# Reading a minibinder interface on bacterial archease

The surface this minibinder covers on bacterial archease runs across a helix, neighboring strands and their loops, mixing exposed aromatic side chains with acidic ones. The binder meets it mainly with its second and third helices. All structures and effects here come from computation, not from experiment.

Target sequence: MIEILEHTGEAAFKVIAQTEEEIVKEACKGILAIYFGEEYLREFEEEKKKNEQKPVYQKKEEISADGVDFESALVNFLNEIIFRFDARKLVLKEVENIKITKSDETEIKATAIFEKFDPQKHKPKIYVKAATYGGLQLKKTPDGKLEIQIIVDI

Starting binder: SEEELEERIEKAKRAWKLIERLKELAAKVKDPEKREKFLRIVYLYQAMIFPAGAFETAYHNMVQRFKHKGKRLGLEEEFEEIEREVEEQ

The two are predicted to dock like this:
């Protein structure tokens, strides 16, 4: 699923989902997978199964990003997530209440839940510098799903 | 190497110059709410430049995003002038 491009300094991943809201969630998982590996995704999914009575510090933030279209807004949204890890040491745990509004521009709003970075738990593999606008195109698959490739600067 | 360091410094200066010119451009946005949103986005990129060191990507993302914002706000020519100025450095 994740591909390191032959050009040094870039990685790419593809997400496929039924809705744009699910695309947002899956793209966030893709960013986490680059940072921390696919084994971290397993932990991400396990915490969603609600066996969580964890006294772990969590921070809830409202994130909003806009763009000329959905693709641009998604990249801008991912960069909000990347910023919070890089500058504030906050690691995304969950994205919920996703609202996508389309008018003259597209806006993605969501509630994001973060935990503090813990090197014993998270164990970074590849640092993401930024999501890029490279090659962005939301496509519809023959079976009616949505597909997009995301390219990031690493 | 000294060449690599110099190149990074130049990319940082270009990104910073664009940030400063975008702050100036914000003053021409008449609607206070739209001006605040404009500036919030500029400050996001400013904050990204220093922690991540992603000067080239941040620069190109700013150019694409603010070209669009400029068109929507009636400031397309002003933004294009800024872009030309910054690229000439």
């Amino acid at each position: 699923m994740i591909e390191i491009l032959e050009h040094t300094g870039e990685a790419a991943f593809k997400v496929i989902a039924q809705t744009e809201e699910e695309i947002v969630k899956e793209a966030c998982k893709g960013i986490l997978a680059i940072y921390f590996g696919e084994e971290y995704l397993r932990e991400f999914e396990e915490e969603k199964k609600k066996n969580e009575q964890k006294p772990v510090y969590q921070k809830k933030e409202e994130i909003s990003a806009d763009g000329v279209d959905f693709e641009s807004a998604l990249v801008n949204f991912l960069n909000e997530i990347i910023f919070r890890f890089d500058a504030r040491k906050l690691v995304l745990k969950e994205v919920e209440n996703i609202k996508i509004t389309k008018s003259d521009e597209t806006e993605i709003k969501a509630t994001a839940i973060f935990e503090k970075f813990d090197p014993q738990k998270h164990k970074p593999k590849i640092y993401v510098k930024a999501a890029t606008y490279g090659g962005l195109q939301l496509k519809k698959t023959p079976d009616g799903k949505l597909e997009i490739q995301i390219i990031v600067d690493i | 190497s000294e060449e690599e360091l110099e190149e990074r410094i130049e990319k940082a200066k270009r990104a910073w110059k664009l940030i400063e010119r975008l702050k100036e451009l914000a003053a021409k946005v008449k609607d206070p709410e739209k001006r605040e949103k404009f500036l919030r986005i500029v400050y996001l990129y400013q904050a990204m430049i220093f922690p991540a060191g992603a000067f080239e990507t941040a620069y190109h993302n700013m150019v694409q995003r603010f070209k669009h914002k400029g068109k929507r706000l009636g400031l397309e020519e002003e933004f294009e002038e800024i872009e030309r100025e910054v690229e000439e450095q």

Mutations are always in the binder, and each variant is built on and compared with the best design so far.

## Tyr45Ala and Lys69Arg

Tyr45, on helix 2, grazes target Asn76 and Tyr133, while Lys69, on helix 3, forms salt bridges with target Asp66 and Glu105. The predicted effect of this pair is very unfavorable for binding. No reliable pose emerges. Arginine keeps the charge, so its shape or the missing tyrosine ring may be responsible.

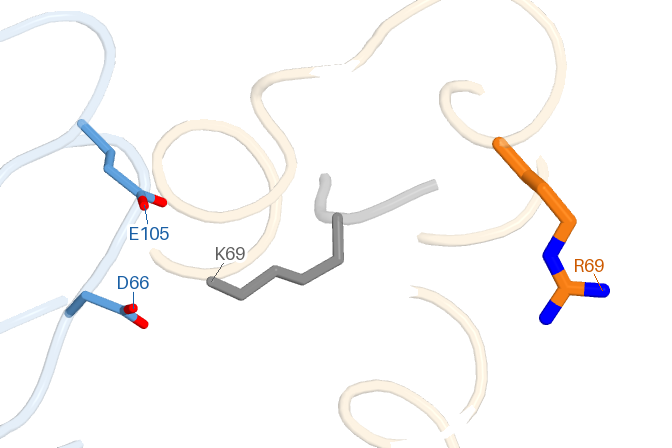
Lys69Arg laid onto the earlier pose near Asp66 and Glu105, with the old side chain gray, the new one orange and target residues blue. Here and below, any dashes link polar atoms that lie close in one sampled model; some don't hold up in repeat predictions, and the text doesn't count them.

## Leu44Ile and Met48Leu

On helix 2, Leu44 rests against target Glu80 and Phe83, and Met48 against Asn79, Phe83 and Ala130. Together these mutations are predicted to hurt binding. Ile44 keeps only Phe83, and Leu48 touches Ile82 and Phe83. Binder Thr57 also stops packing against target Asp153, and Lys69 loses Glu105. The new branching may fit less well, though neither mutation is tested alone.

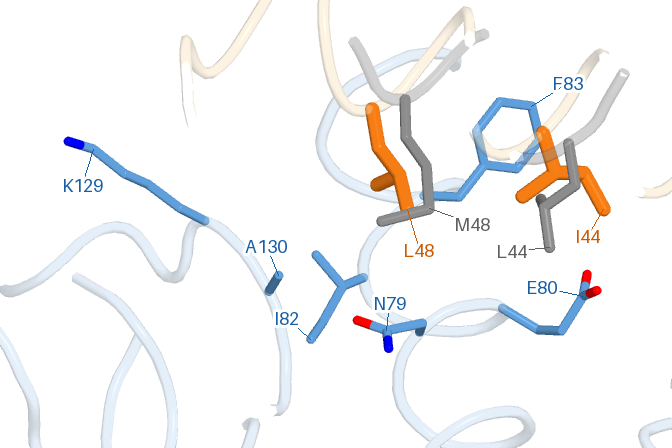
Leu44Ile and Met48Leu with target Asn79, Glu80, Ile82, Phe83, Lys129 and Ala130.

## Pro51Asp and Arg72Glu

Pro51, in helix 2, has no lasting target contact, whereas Arg72, in helix 3, forms salt bridges with target loop residues Asp104 and Glu105. We'd expect this variant to bind far more weakly. It cannot be placed with confidence. Glutamate facing an acidic loop suggests repulsion, although Asp51 may contribute.

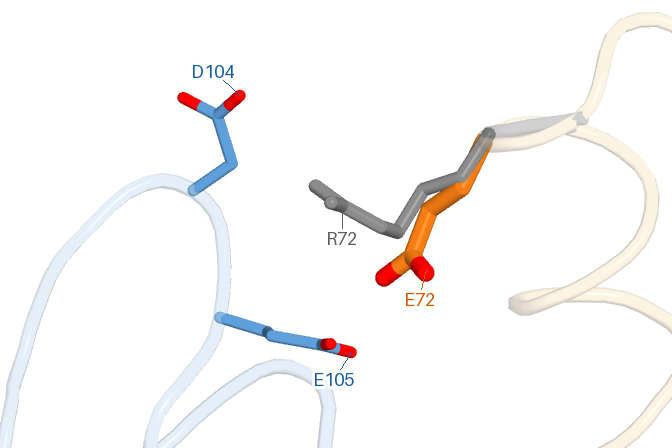
Arg72Glu laid onto the earlier pose beside target Asp104 and Glu105.

## Arg65Trp

Arg65, on helix 3, pairs with target Asp66 and leans on Asn76. Modeling suggests that the binder loses affinity with tryptophan here. Trp65 still touches Asn76, but the salt bridge is gone, as is the one from binder Arg72 to target Asp104. A large neutral ring apparently cannot stand in for the charge.

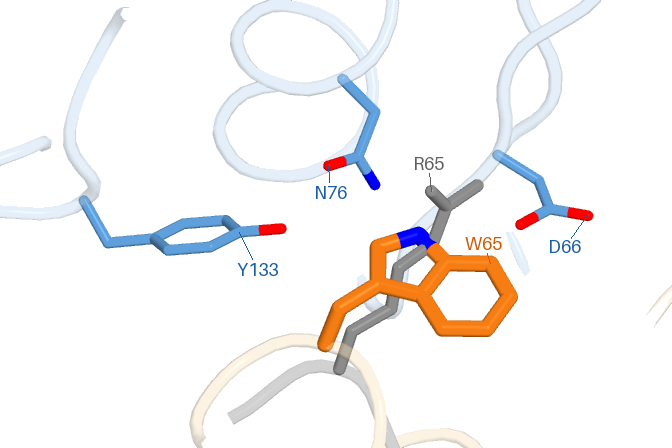
Arg65Trp with target Asp66, Asn76 and Tyr133.

## Arg40Leu

Arg40, on helix 2, forms a salt bridge with target Glu80 but also lies near the like charge of Arg84. The computed effect of leucine is strongly unfavorable. The complex has no dependable pose, which suggests that the Glu80 pairing outweighs any repulsion in this design.

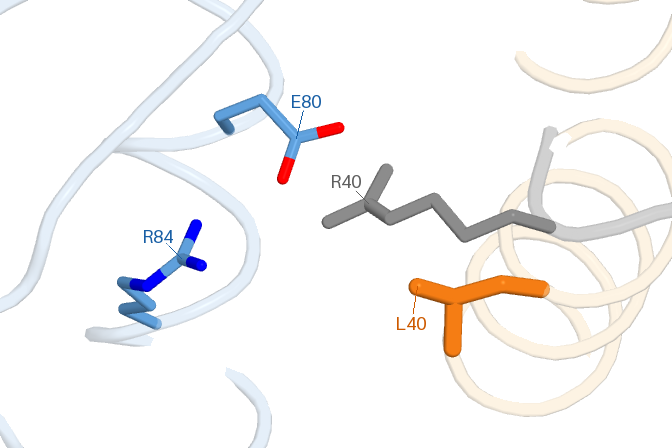
Arg40Leu with target Glu80 and Arg84.

## Leu44Tyr and Arg72Gln

Leu44 lies against target Glu80 and Phe83, and Arg72 pairs with Asp104 and Glu105. This combination hurts predicted binding badly, leaving no convincing placement. Tyrosine may crowd the target helix and glutamine cannot form salt bridges, so either could be the cause.

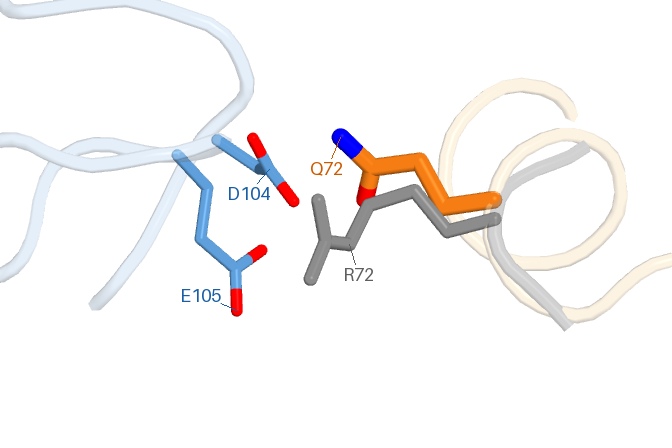
Arg72Gln laid onto the earlier pose beside target Asp104 and Glu105.

## Arg72Lys

Here Arg72, the partner of target Asp104 and Glu105, changes alone. We'd expect binding about on par with the best design so far, which stays in place. Lys72 lies against both residues but forms a salt bridge only with Asp104. Keeping a positive charge seems to be enough.

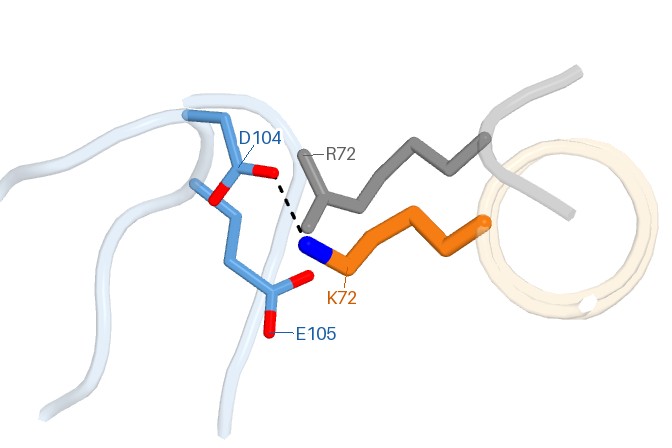
Arg72Lys with target Asp104 and Glu105.

## Gln64Ile

Gln64, on helix 3, packs against Tyr133 in a target loop. With isoleucine the binder gains modeled affinity, and this becomes the best design so far. The partner is still Tyr133, so the likely reason is that a hydrophobic side chain suits the ring better than a polar amide does.

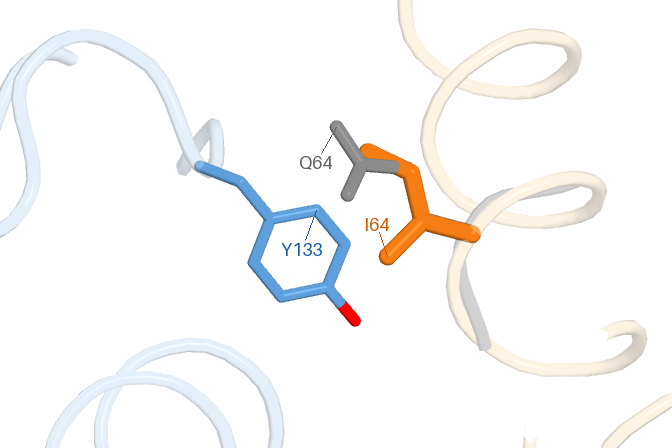
Gln64Ile with target Tyr133.

## Asn61Phe and His68Tyr

On helix 3, Asn61 hydrogen-bonds to the backbone of target Ala131 and touches Tyr133. His68 contacts target Val68 and hydrogen-bonds to Glu105. The predicted effect is very unfavorable, and no pose can be trusted. Phenylalanine cannot make the side-chain hydrogen bond to Ala131, a plausible cause, though Tyr68 is not cleared.

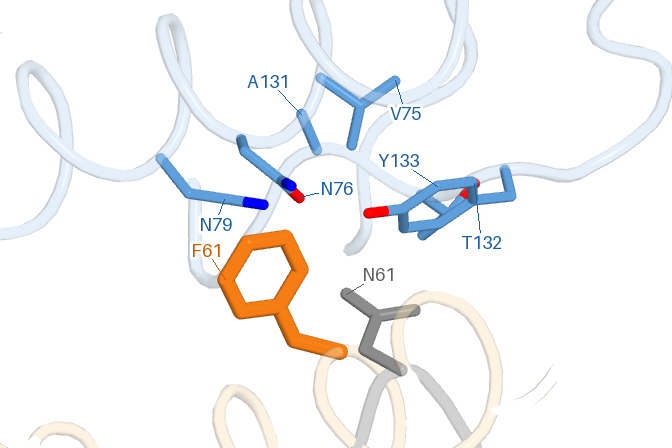
Asn61Phe with target Val75, Asn76, Asn79, Ala131, Thr132 and Tyr133.

## Ile64Ala and Lys69Ser

Ile64 sits on target Tyr133, and Lys69 pairs with Asp66 and Glu105. Shortening both is predicted to hurt binding severely. The binder finds no well-defined position, probably because hydrophobic packing and a charge are removed at once.

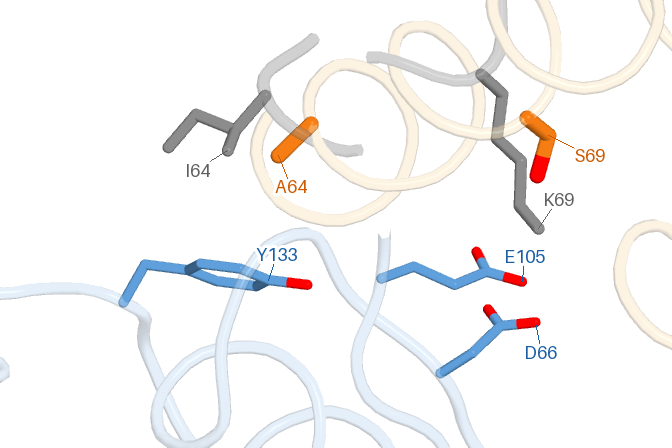
Ile64Ala and Lys69Ser with target Asp66, Glu105 and Tyr133.

## Leu44Gln and Lys69Arg

Leu44 now touches only target Phe83, while Lys69 reaches Asp66 and Glu105. For this variant we'd expect much weaker binding. Gln44 keeps Phe83 and adds a hydrogen bond to Glu80, Arg69 retains only Asp66, and binder Arg40 is no longer close to target Arg84. These shifts hardly explain so large a drop, though a polar amide may sit poorly against Phe83.

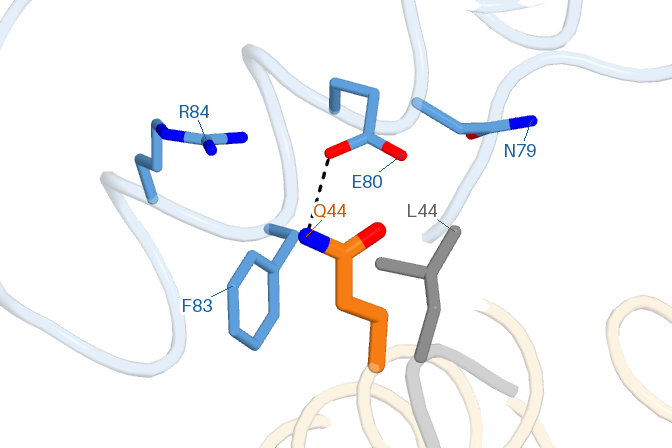
Leu44Gln with target Asn79, Glu80, Phe83 and Arg84.

## Leu44Val and Ala47Gly

Leu44 and Ala47, a turn apart on helix 2, both contact target Phe83. Modeling suggests a large gain in affinity, and both mutations are carried forward. Val44 touches Asn79 as well as Phe83, while Gly47 has no persistent contact. Smaller residues may let the helices settle closer, but the credit belongs to the pair.

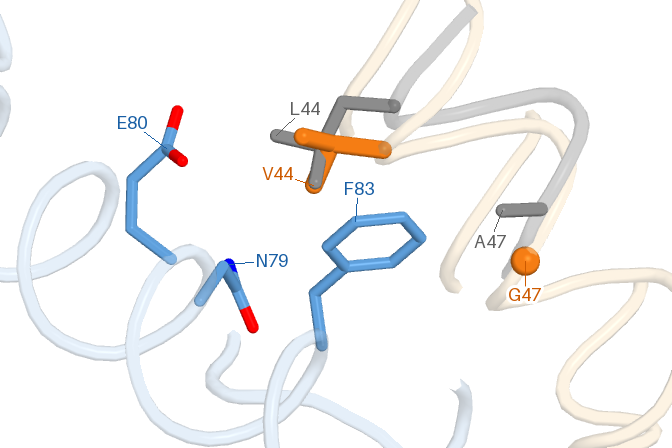
Leu44Val and Ala47Gly with target Asn79, Glu80 and Phe83.

## Tyr45Phe and Ile64Met

Tyr45 only brushes target Asn76 and Tyr133, and Ile64 packs against Tyr133. The computed effect is strongly unfavorable, with no credible pose. The contacts do not explain why such conservative changes cost so much. The tyrosine hydroxyl or isoleucine's rigid branching may matter.

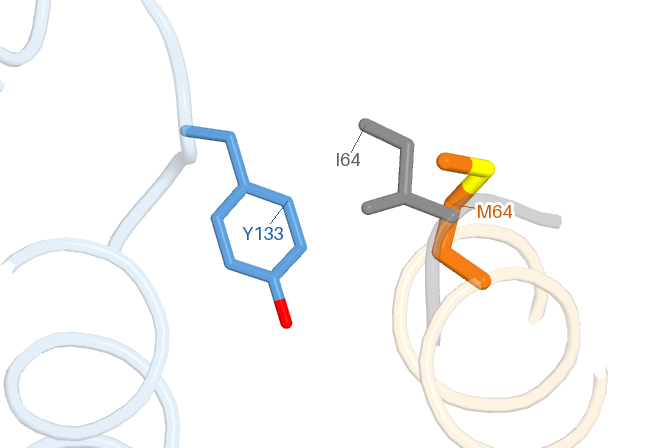
Ile64Met with target Tyr133.

## Pro51Tyr and Glu83Lys

Neither Pro51 nor the binder's Glu83, on helix 4, has a steady target contact. This pair is predicted to help binding, and both mutations are kept. Tyr51 lies against Asp86 and Ala87 on the target helix, and binder Lys37 gains a salt bridge with target Glu107. Lys83 makes no lasting contact. The added packing is a likely contributor, but a more positive binder may also suit this acidic surface.

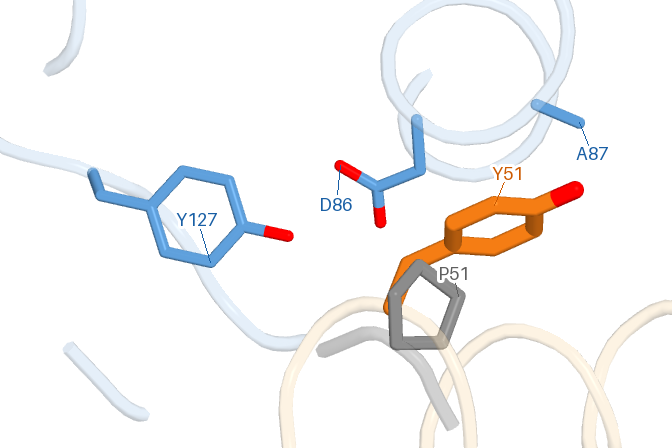
Pro51Tyr with target Asp86, Ala87 and Tyr127.

## Lys37Ile and Arg65Asn

Lys37, on helix 2, pairs with target Asp66 and Glu107, and Arg65 pairs with Asp66 and contacts Asn76. We'd expect weaker binding from this variant. Ile37 falls out of contact, Asn65 just skims Asn76 and Tyr133, and binder Thr57 stops packing against target Asp153. The lost salt bridges are the probable cause.

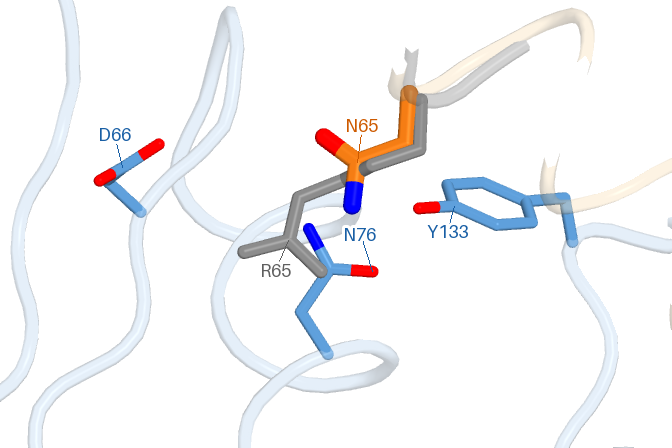
Arg65Asn with target Asp66, Asn76 and Tyr133.

## His68Ala

Binder His68 rests on target Gly67 and Val68 and hydrogen-bonds to Glu105. With alanine the binder roughly retains its modeled affinity, and the mutation is not adopted. Ala68 only grazes Val68, so the histidine's contacts appear to add little.

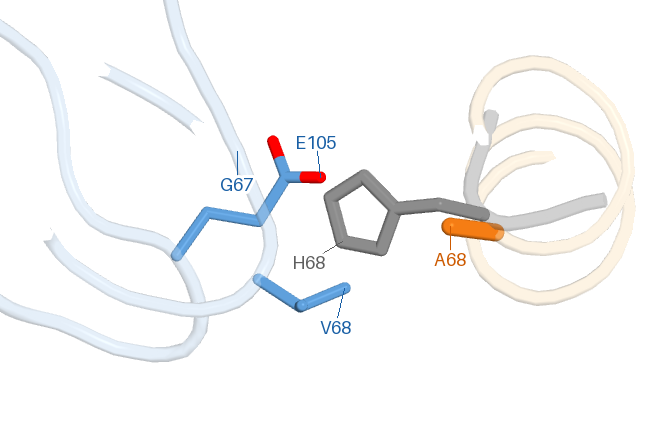
His68Ala with target Gly67, Val68 and Glu105.

## What this target wants from a binder

The best design overall carries Leu44Val, Ala47Gly, Pro51Tyr, Gln64Ile and Glu83Lys. It has a confidently modeled interface and is predicted to bind far better than the start.

Final binder: SEEELEERIEKAKRAWKLIERLKELAAKVKDPEKREKFLRIVYVYQGMIFYAGAFETAYHNMVIRFKHKGKRLGLEEEFEEIKREVEEQ

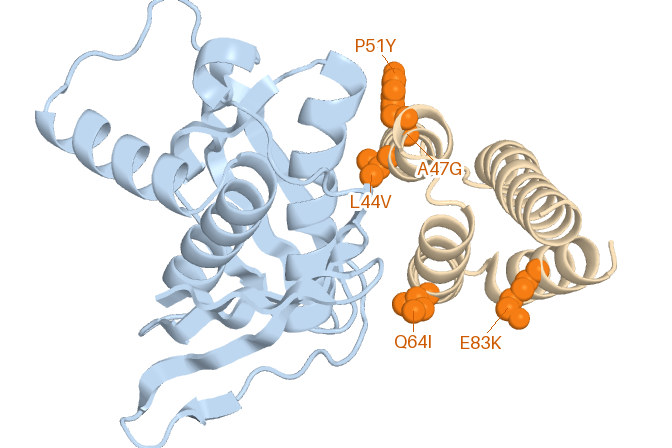
The final complex, with the target pale blue, the binder pale orange and side chains that differ from the start as orange spheres.

The predictions favor positive charges facing the target's acidic strands and loop: binder Lys37, Arg65 and Lys69 around target Asp66, with Lys37 also reaching Glu107, and arginine or lysine at 72 by Asp104 and Glu105. Binder Arg40 matters in the starting design, although its salt bridge is not among the final contacts.

Against the target helix, they favor the compact binder pair Val44 and Gly47 near Phe83, Met48 reaching Asn79 and Ala130, and Tyr51, introduced with Lys83, on Asp86 and Ala87. Target Tyr133 suits the hydrophobic binder Ile64. Nearby, binder Asn61 and Thr57 hydrogen-bond to the target's Ala131 backbone and Asp153, though neither is tested alone. Binder position 68 tolerates alanine.

The predictions argue against removing or reversing those positive charges. On the weaker evidence of paired mutations, they also disfavor bulky or polar residues at binder position 44, an aromatic ring at 61, and replacing Tyr45 or swapping Lys69 for arginine.